Designing a minibinder against EthD

How can a small helical protein grip a surface that mixes oily side chains with acids? Nonpolar groups need a close fit that excludes water, while charged groups need either water or a suitable partner. This is the problem posed by a helical patch on the ethyl tert-butyl ether degradation protein EthD, from Hyphomicrobiales.

Target sequence: MIVRTAFFEGVVRPGNEAAFESLLEDTLIPLWRQFPGAEDVSVLRPTVMDDGAPTYALVLATRYPDLATMDRALSSDIREATREPSNILKSLFDGRVFHVTFNGDDLLAKAG

Starting binder, 69 residues: MLSRPEREFRRVRRRYLRFRRRARRRGLEGDVAYLIRREKYFTEMVMLKYEARREGLDTEFFERVLANF

Predicted starting complex, target first:
């Protein structure tokens, strides 16, 4: 299976916390739930971190059955709708957003 | 008779257009708070388009409106 992960590495600028959360809740999260062909969508927020670990505002992990399904989602009008909210979100925090696409194994998946 | 997704889409669109008109009169269209709220309206309308698509309804009107948002 394929997992595409967006790392929002950095910190929300002081005073922007409410705007950052409102933008996520009102635009990005509803859109992320709708990625075509996604089998799972997880929004991950750091809670316990080792000393020296990078700071993340959040991490988005989206699971697909294969690369072709992921490519169709990335070409979708849902993906296009995320562009402007993502640009606004970047203006609210000090950091960068980068993606890594993983080839993964779900070790706990059950046969039906 | 309009479908429920289209009735709601038109209702949200009317609210958005009123909001945009007020912001234009005040010169607020570059303000971050305006841009965040504008994206909320856009997202609500996109979701209603997807609801219509899932119900097998024609979405040409939705798509035309969103293209000119």
């Amino acid at each position: 299976m394929i997992v595409r992960t967006a790392f929002f590495e950095g910190v929300v600028r002081p005073g922007n916390e409410a705007a950052f959360e409102s933008l996520l809740e009102d635009t990005l999260i509803p859109l992320w739930r709708q990625f075509p062909g996604a089998e799972d969508v997880s929004v991950l927020r750091p809670t316990v971190m080792d000393d020296g670990a990078p700071t993340y505002a959040l991490v988005l992990a989206t699971r697909y059955p294969d690369l072709a399904t992921m490519d169709r989602a990335l070409s979708s009008d849902i993906r296009e709708a995320t562009r402007e909210p993502s640009n606004i979100l970047k203006s609210l925090f000090d950091g960068r957003v980068f993606h890594v696409t993983f080839n993964g194994d779900d070790l706990l998946a059950k046969a039906g | 008779m309009l479908s429920r997704p289209e009735r709601e889409f038109r209702r949200v669109r009317r609210r958005y257009l009123r909001f945009r008109r007020r912001a234009r009169r005040r010169g607020l269209e570059g303000d971050v708070a305006y841009l965040i709220r504008r994206e909320k309206y856009f997202t609500e309308m996109v979701m209603l388009k997807y609801e219509a698509r899932r119900e097998g309804l024609d979405t040409e009107f939705f798509e035309r409106v969103l293209a000119n948002f």

The binder meets the patch mainly through its second helix. All structures and binding outcomes here are computed predictions, with no affinity measurements behind them. Each candidate is made from, and compared with, the reference, meaning the best design up to that point. Edits always refer to binder residues.

Candidate 1. Met47 rests against the target's Pro30, Leu31 and Gln34, and Arg53 forms a salt bridge with its Asp77. What follows from Met47Gln with Arg53Gln? Prediction: Affinity is lower. Gln47 only grazes Pro30 and Gln34, and Gln53 has no lasting partner. Lost nonpolar packing, the lost charge pair or both could be responsible.

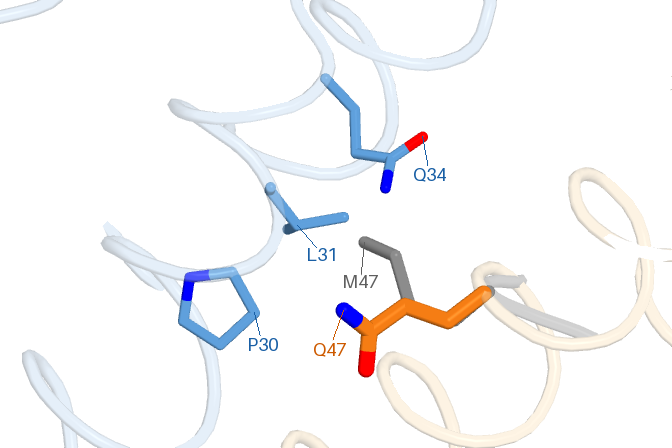
Met47Gln beside the target's Pro30, Leu31 and Gln34, with the old side chain gray, the new one orange and target residues blue. Throughout, dashed lines are the polar contacts of just the one model drawn; the text counts only contacts that most of the models share.

Candidate 2. Ile36 sits against the target's Ala19, Leu23 and Ile88. How does Ile36Ser fare? Prediction: It comes out far behind, with no reliable placement on the target. Small, polar serine probably leaves this oily patch uncovered.

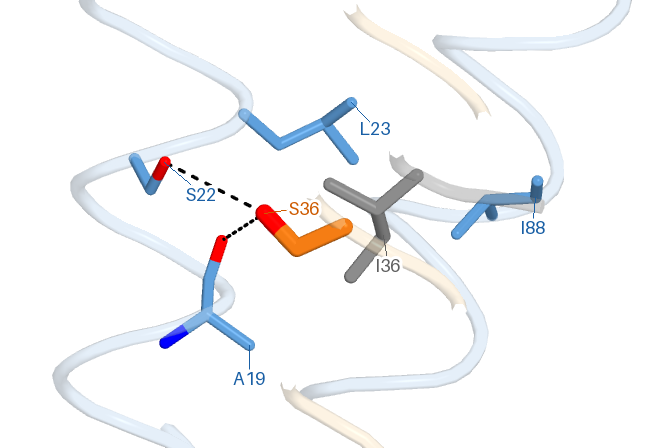
Ile36Ser with the target's Ala19, Ser22, Leu23 and Ile88.

Candidate 3. Ile36 covers that same patch, while Lys49 pairs with the target's Asp77. What do Ile36Phe and Lys49Leu do together? Prediction: Binding is greatly reduced, and the modelled complex is uncertain. The ring may crowd the patch, and leucine cannot form a salt bridge, but the two effects cannot be separated.

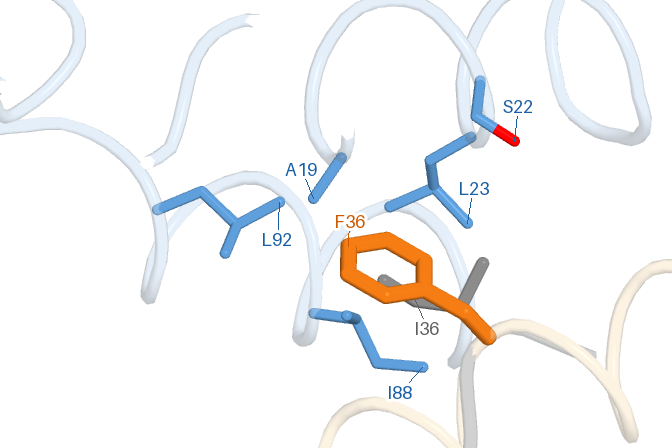
Ile36Phe, laid onto the earlier design's pose, with the target's Ala19, Ser22, Leu23, Ile88 and Leu92.

Candidate 4. Leu35, on the second helix, just brushes the target's Ile88. What is the effect of Leu35Phe? Prediction: The edit is strongly deleterious, leaving no dependable binding arrangement. So light an original contact explains little, though a rigid ring may be hard to accommodate here.

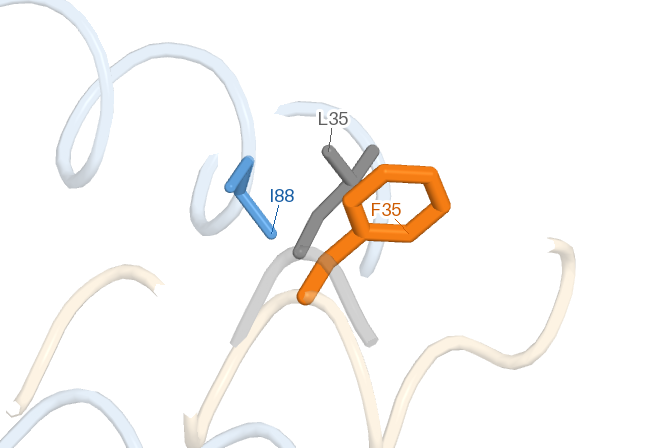
Leu35Phe beside the target's Ile88.

Candidate 5. Phe42 lies against the target's Ala81, while Tyr50 hydrogen-bonds to its Asp77 and leans on Asp77 and Ile78. How does Phe42Trp with Tyr50Leu compare? Prediction: Affinity is much lower, and the binder's position is unresolved. Tryptophan adds bulk and leucine lacks the hydroxyl, but neither edit can be singled out.

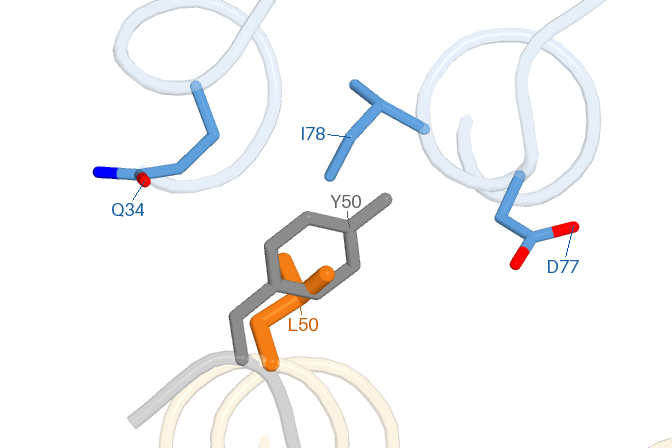
Tyr50Leu with the target's Gln34, Asp77 and Ile78.

Candidate 6. Glu39 lies along the target's Glu84 and Pro85, and Lys40 along its Asp26. What happens with Glu39Asp and Lys40Ile? Prediction: The candidate falls far behind and yields no trustworthy complex. Aspartate's shorter reach or the loss of positive charge near Asp26 may matter, and both new residues favor helices less than the old ones.

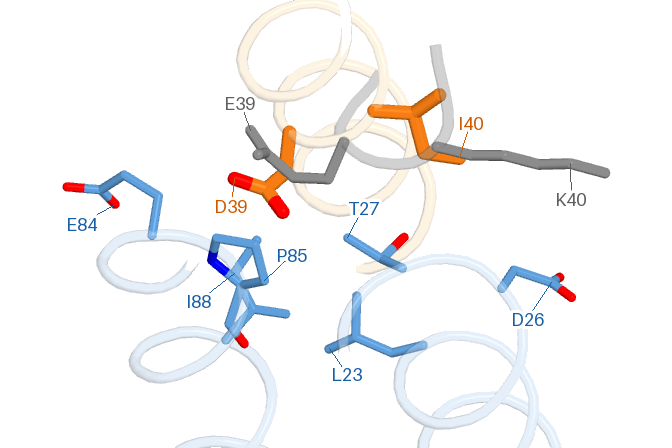
Glu39Asp and Lys40Ile with the target's Leu23, Asp26, Thr27, Glu84, Pro85 and Ile88.

Candidate 7. Ile36 contacts the target's Ala19, Leu23 and Ile88. What does its isomer do, in Ile36Leu? Prediction: Binding is sharply reduced, with no settled placement. Leucine is about as large and oily as isoleucine but branches farther from the backbone. Taken with the serine and phenylalanine candidates, this suggests that shape matters here as well as hydrophobicity.

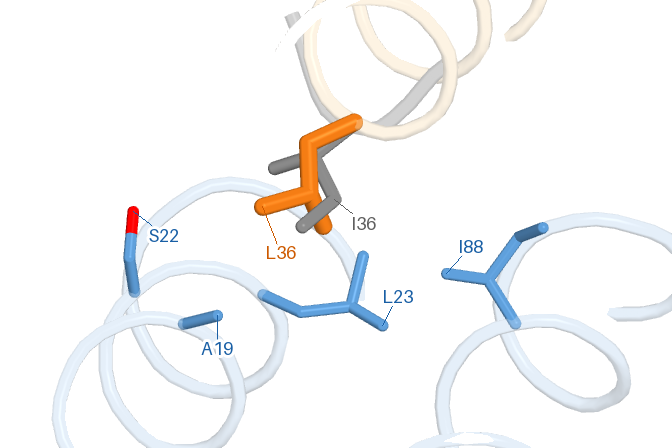
Ile36Leu with the target's Ala19, Ser22, Leu23 and Ile88.

Candidate 8. Thr43, in the middle of the binding helix, nestles against the target's Thr27 and Leu31. What comes of Thr43Tyr? Prediction: Affinity is far lower, and the binder cannot be placed with confidence. Tyrosine probably overfills a space suited to a compact side chain.

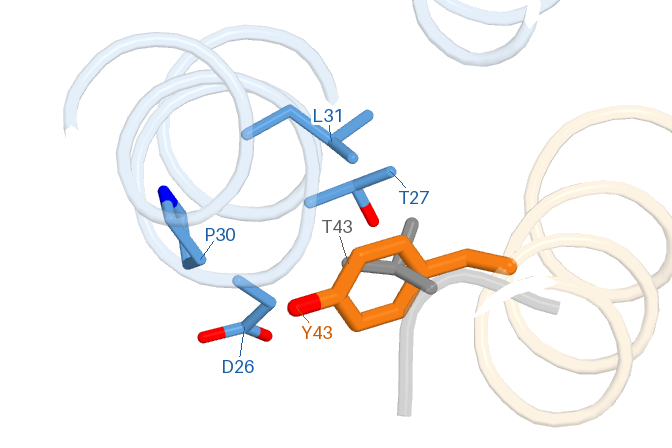
Thr43Tyr with the target's Asp26, Thr27, Pro30 and Leu31.

Candidate 9. Met47 meets the target's Pro30, Leu31 and Gln34. How does Met47Leu fare? Prediction: It comes out ahead and becomes the reference. Leu47 keeps the same partners. Elsewhere, the binder's Val46 gains contact with the target's Ala81, and its Glu63 comes near the similarly charged Asp77. Leucine may fill the space with less flexibility to lose than methionine.

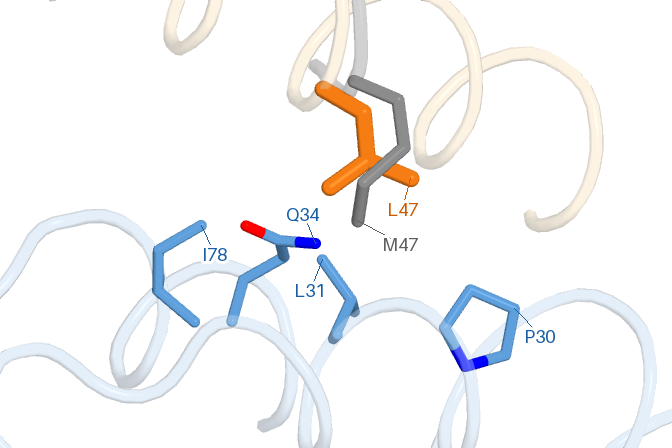
Met47Leu with the target's Pro30, Leu31, Gln34 and Ile78.

Candidate 10. In this reference Tyr50 touches only the target's Ile78, and Phe61, on the third helix, has no regular target contact. What do Tyr50Val and Phe61Tyr bring? Prediction: Binding is improved, and both edits are carried forward. Val50 still meets Ile78, and Tyr61 stays off the target. The aromatic ring at 50 appears dispensable, but the contacts do not explain the gain or assign it to either edit.

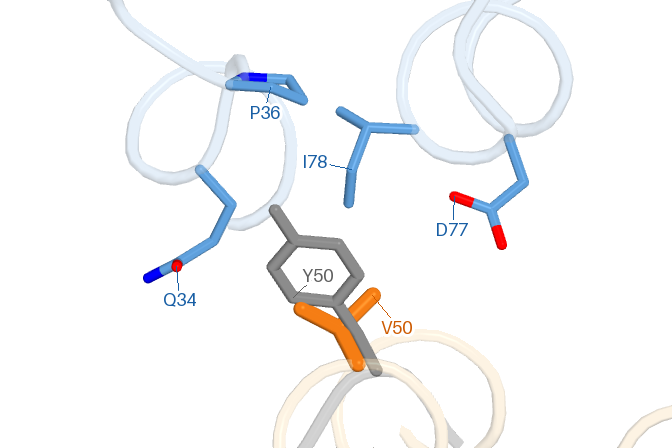
Tyr50Val with the target's Gln34, Pro36, Asp77 and Ile78.

Candidate 11. Lys40 lies against the target's Asp26, and Arg54 hydrogen-bonds to its Gln34. What is the result of Lys40Gln with Arg54Glu? Prediction: The pair is strongly deleterious. Gln40 touches Asp26 and Thr27, while Glu54 loses hold of the target. The missing hydrogen bond may contribute, as may the loss of positive charge facing an acidic surface.

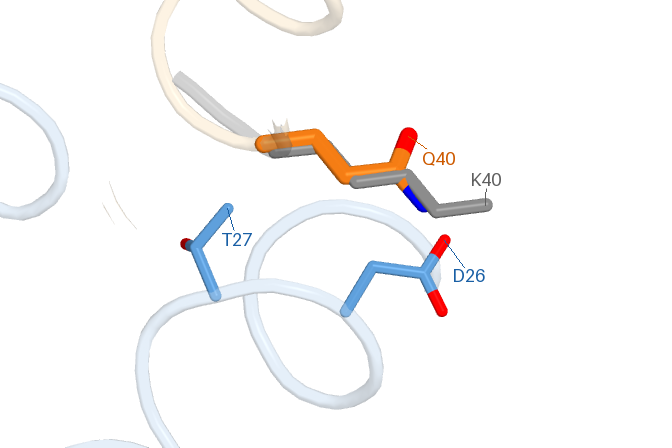
Lys40Gln beside the target's Asp26 and Thr27.

Candidate 12. Leu47 contacts the target's Pro30, Leu31 and Gln34, and Arg53 pairs with its Asp77. How do Leu47Phe and Arg53Glu perform? Prediction: Affinity is much lower. Phe47 also reaches Ile78, and the binder's Glu39 picks up Ile88, but Val50 loses Ile78 and Arg54 loses its bond to Gln34. Glu53 puts an acid beside Asp77, so repulsion plausibly combines with crowding by the ring.

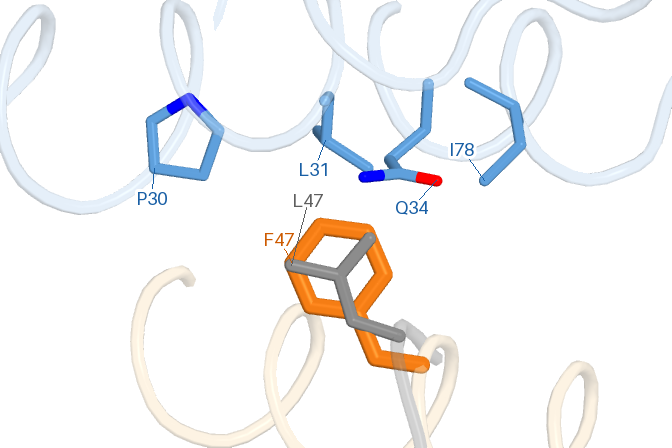
Leu47Phe with the target's Pro30, Leu31, Gln34 and Ile78.

Candidate 13. Lys40 runs alongside the target's Asp26. What does Lys40Phe do by itself? Prediction: The candidate comes out behind. Phe40 still touches Asp26, but a neutral ring is probably a poorer neighbor for a carboxylate than lysine is. That reading also fits the candidates carrying isoleucine or glutamine here.

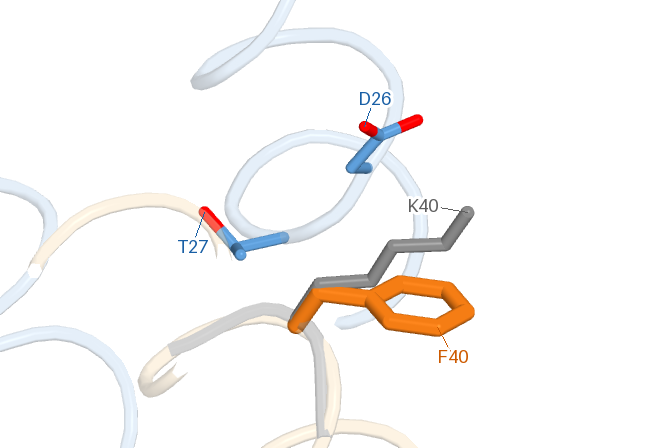
Lys40Phe beside the target's Asp26 and Thr27.

Candidate 14. Leu28 sits in a loop without a persistent target contact, while Leu47 meets the target's Pro30, Leu31 and Gln34. What follows from Leu28Arg with Leu47Arg? Prediction: Binding is greatly reduced, and no credible complex emerges. Burying a charge against proline and leucine is likely costly, although the loop edit could also disturb the binder.

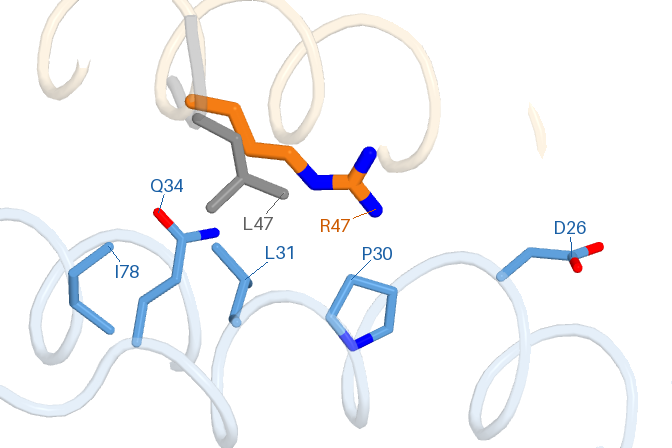
Leu47Arg with the target's Asp26, Pro30, Leu31, Gln34 and Ile78.

Candidate 15. Arg53 makes a salt bridge to the target's Asp77. How does Arg53Lys compare? Prediction: The edit is neutral, and the reference keeps arginine. Lys53 preserves the bridge. Since the candidates with glutamine or glutamate here fell behind, albeit with second edits, positive charge seems to matter more than which residue supplies it.

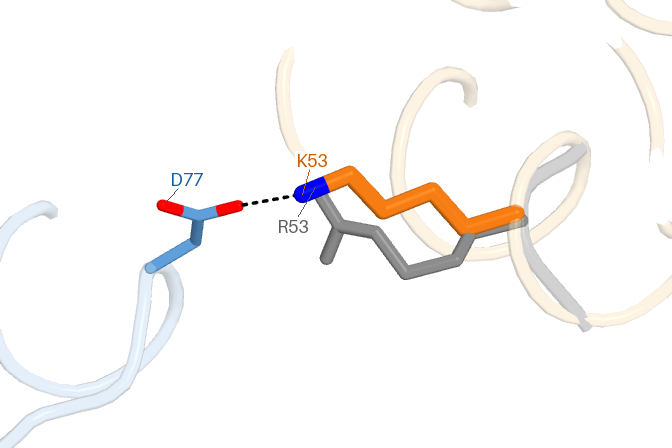
Arg53Lys beside the target's Asp77.

Candidate 16. Leu35 lightly touches the target's Ile88, and Phe69, at the binder's C-terminus, has no stable target contact. What do Leu35Gln and Phe69Gln do? Prediction: Affinity is higher, and this candidate becomes the reference. Gln35 settles against Ile88, Gln69 remains off the target, and the binder's Arg38 gains a salt bridge with Glu84. Meanwhile Phe42 leaves Ala81, and Leu47 leaves Leu31 and Gln34. A small shift of the helix may underlie the gain, which cannot be credited to either edit alone.

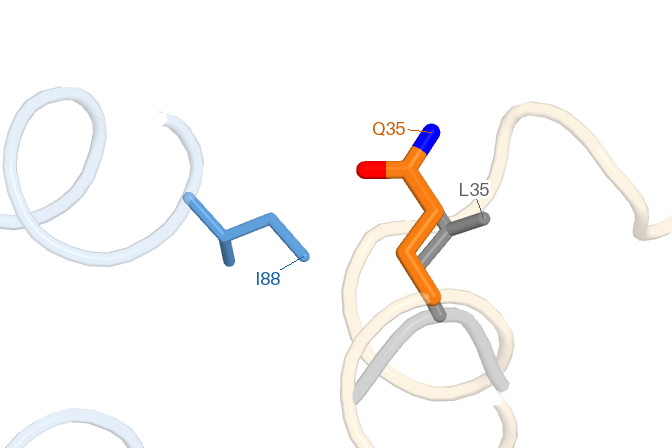
Leu35Gln beside the target's Ile88.

Candidate 17. Leu47 now rests only on the target's Pro30. What is the effect of Leu47Phe alone? Prediction: Binding is reduced. Phe47 reaches Pro30, Leu31, Gln34 and Ile78, and the binder's Lys49 presses against Asp77. These added contacts do not account for the decline; the ring may simply fit less comfortably than leucine.

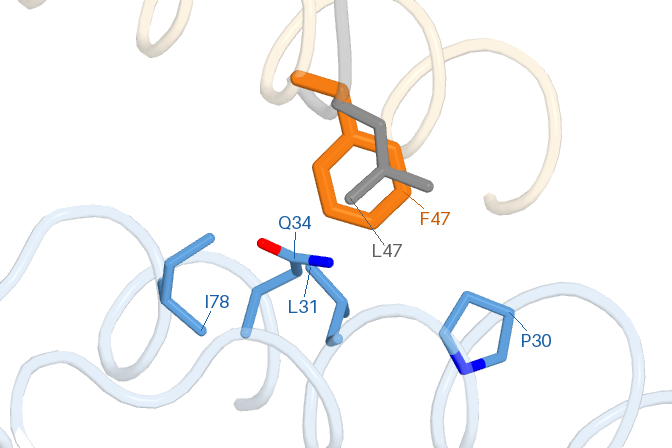
Leu47Phe with the target's Pro30, Leu31, Gln34 and Ile78.

Candidate 18. Thr43 sits against the target's Thr27 and Leu31. How does Thr43Asn fare? Prediction: It comes out far behind. Asn43 keeps both partners and adds a hydrogen bond to the backbone of Thr27. The binder's Leu47 trades Pro30 for Gln34, and Lys49 leans on Asp77. One hydrogen bond may not repay the burial of an amide, and with tyrosine also disfavored, threonine's compact, partly nonpolar shape seems important.

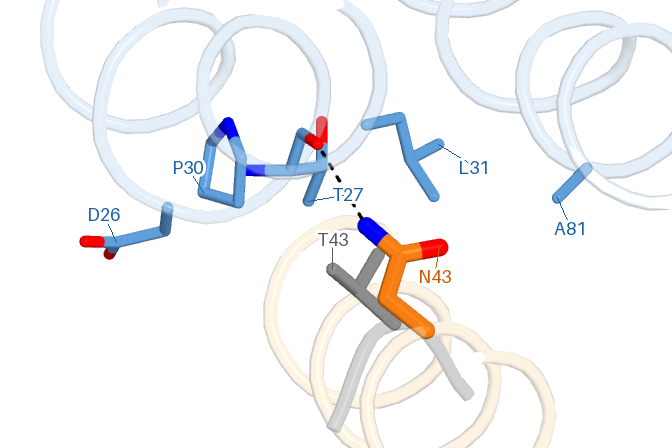
Thr43Asn with the target's Asp26, Thr27, Pro30, Leu31 and Ala81.

Candidate 19. Arg38 pairs with the target's Glu84, while Glu63, on the third helix, lies near its likewise negative Asp77. What comes of Arg38Gly with Glu63Asp? Prediction: Affinity is lower. Gly38 offers the target no contact, and Asp63 remains close to Asp77. Losing the bridge and placing glycine in a helix are plausible costs, though neither edit is tested alone.

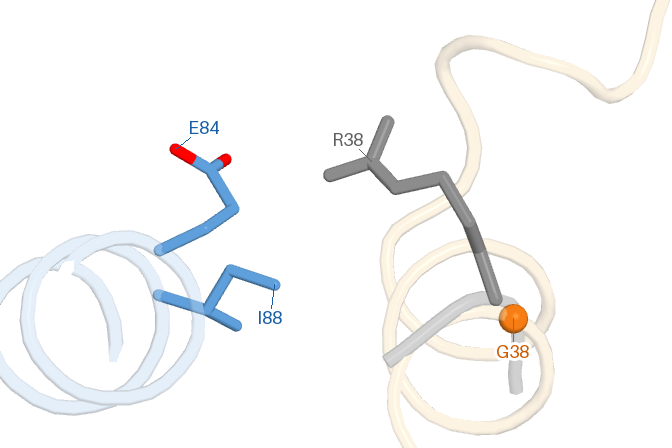
Arg38Gly with the target's Glu84 and Ile88.

The best design overall is candidate 16, which carries Leu35Gln, Met47Leu, Tyr50Val, Phe61Tyr and Phe69Gln. It comes out far ahead of the starting binder in the prediction, with a confidently modelled interface.

Final sequence: MLSRPEREFRRVRRRYLRFRRRARRRGLEGDVAYQIRREKYFTEMVLLKVEARREGLDTEYFERVLANQ

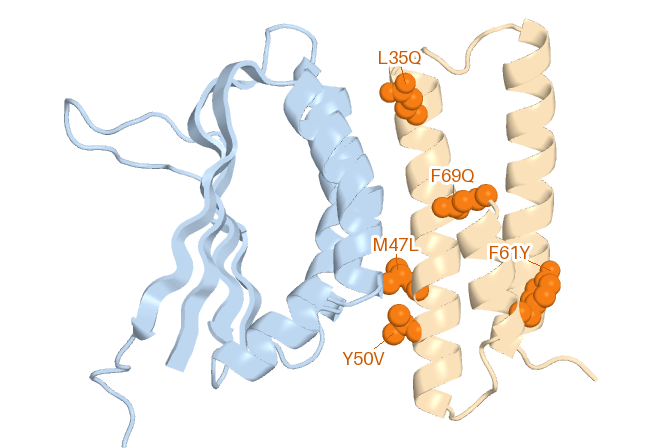
The final complex, with the target pale blue, the binder pale orange and side chains that differ from the start as orange spheres.

What does this target want from a binder? The predictions favor a helix with closely fitted, modestly sized side chains along its contact face: Ile36 against the target's Ala19 and Leu23, Thr43 against Thr27 and Leu31, and Leu47 against Pro30. The binder's Val46 covers Ala81, and its Glu39 lies along Glu84 and Pro85. Gln35, beside the target's Ile88, and Val50 belong to favored designs, although each arrives with a second edit.

Around these, the predictions favor positive side chains facing the target's acids: Lys40 by Asp26, Arg38 by Glu84, and Lys49 and either arginine or lysine at 53 by Asp77. The binder's Arg54 adds a hydrogen bond to Gln34. The evidence for 38, 49 and 54 comes only from paired edits.

The predictions disfavor aromatic rings at 35, 40, 43 and 47, serine or even leucine at 36, and asparagine at 43. Paired edits also caution against a ring at 36, polar or charged residues at 47, and acids at 53 and 54. An extra contact or hydrogen bond does not by itself raise predicted affinity; fit and complementary charge appear to count for more.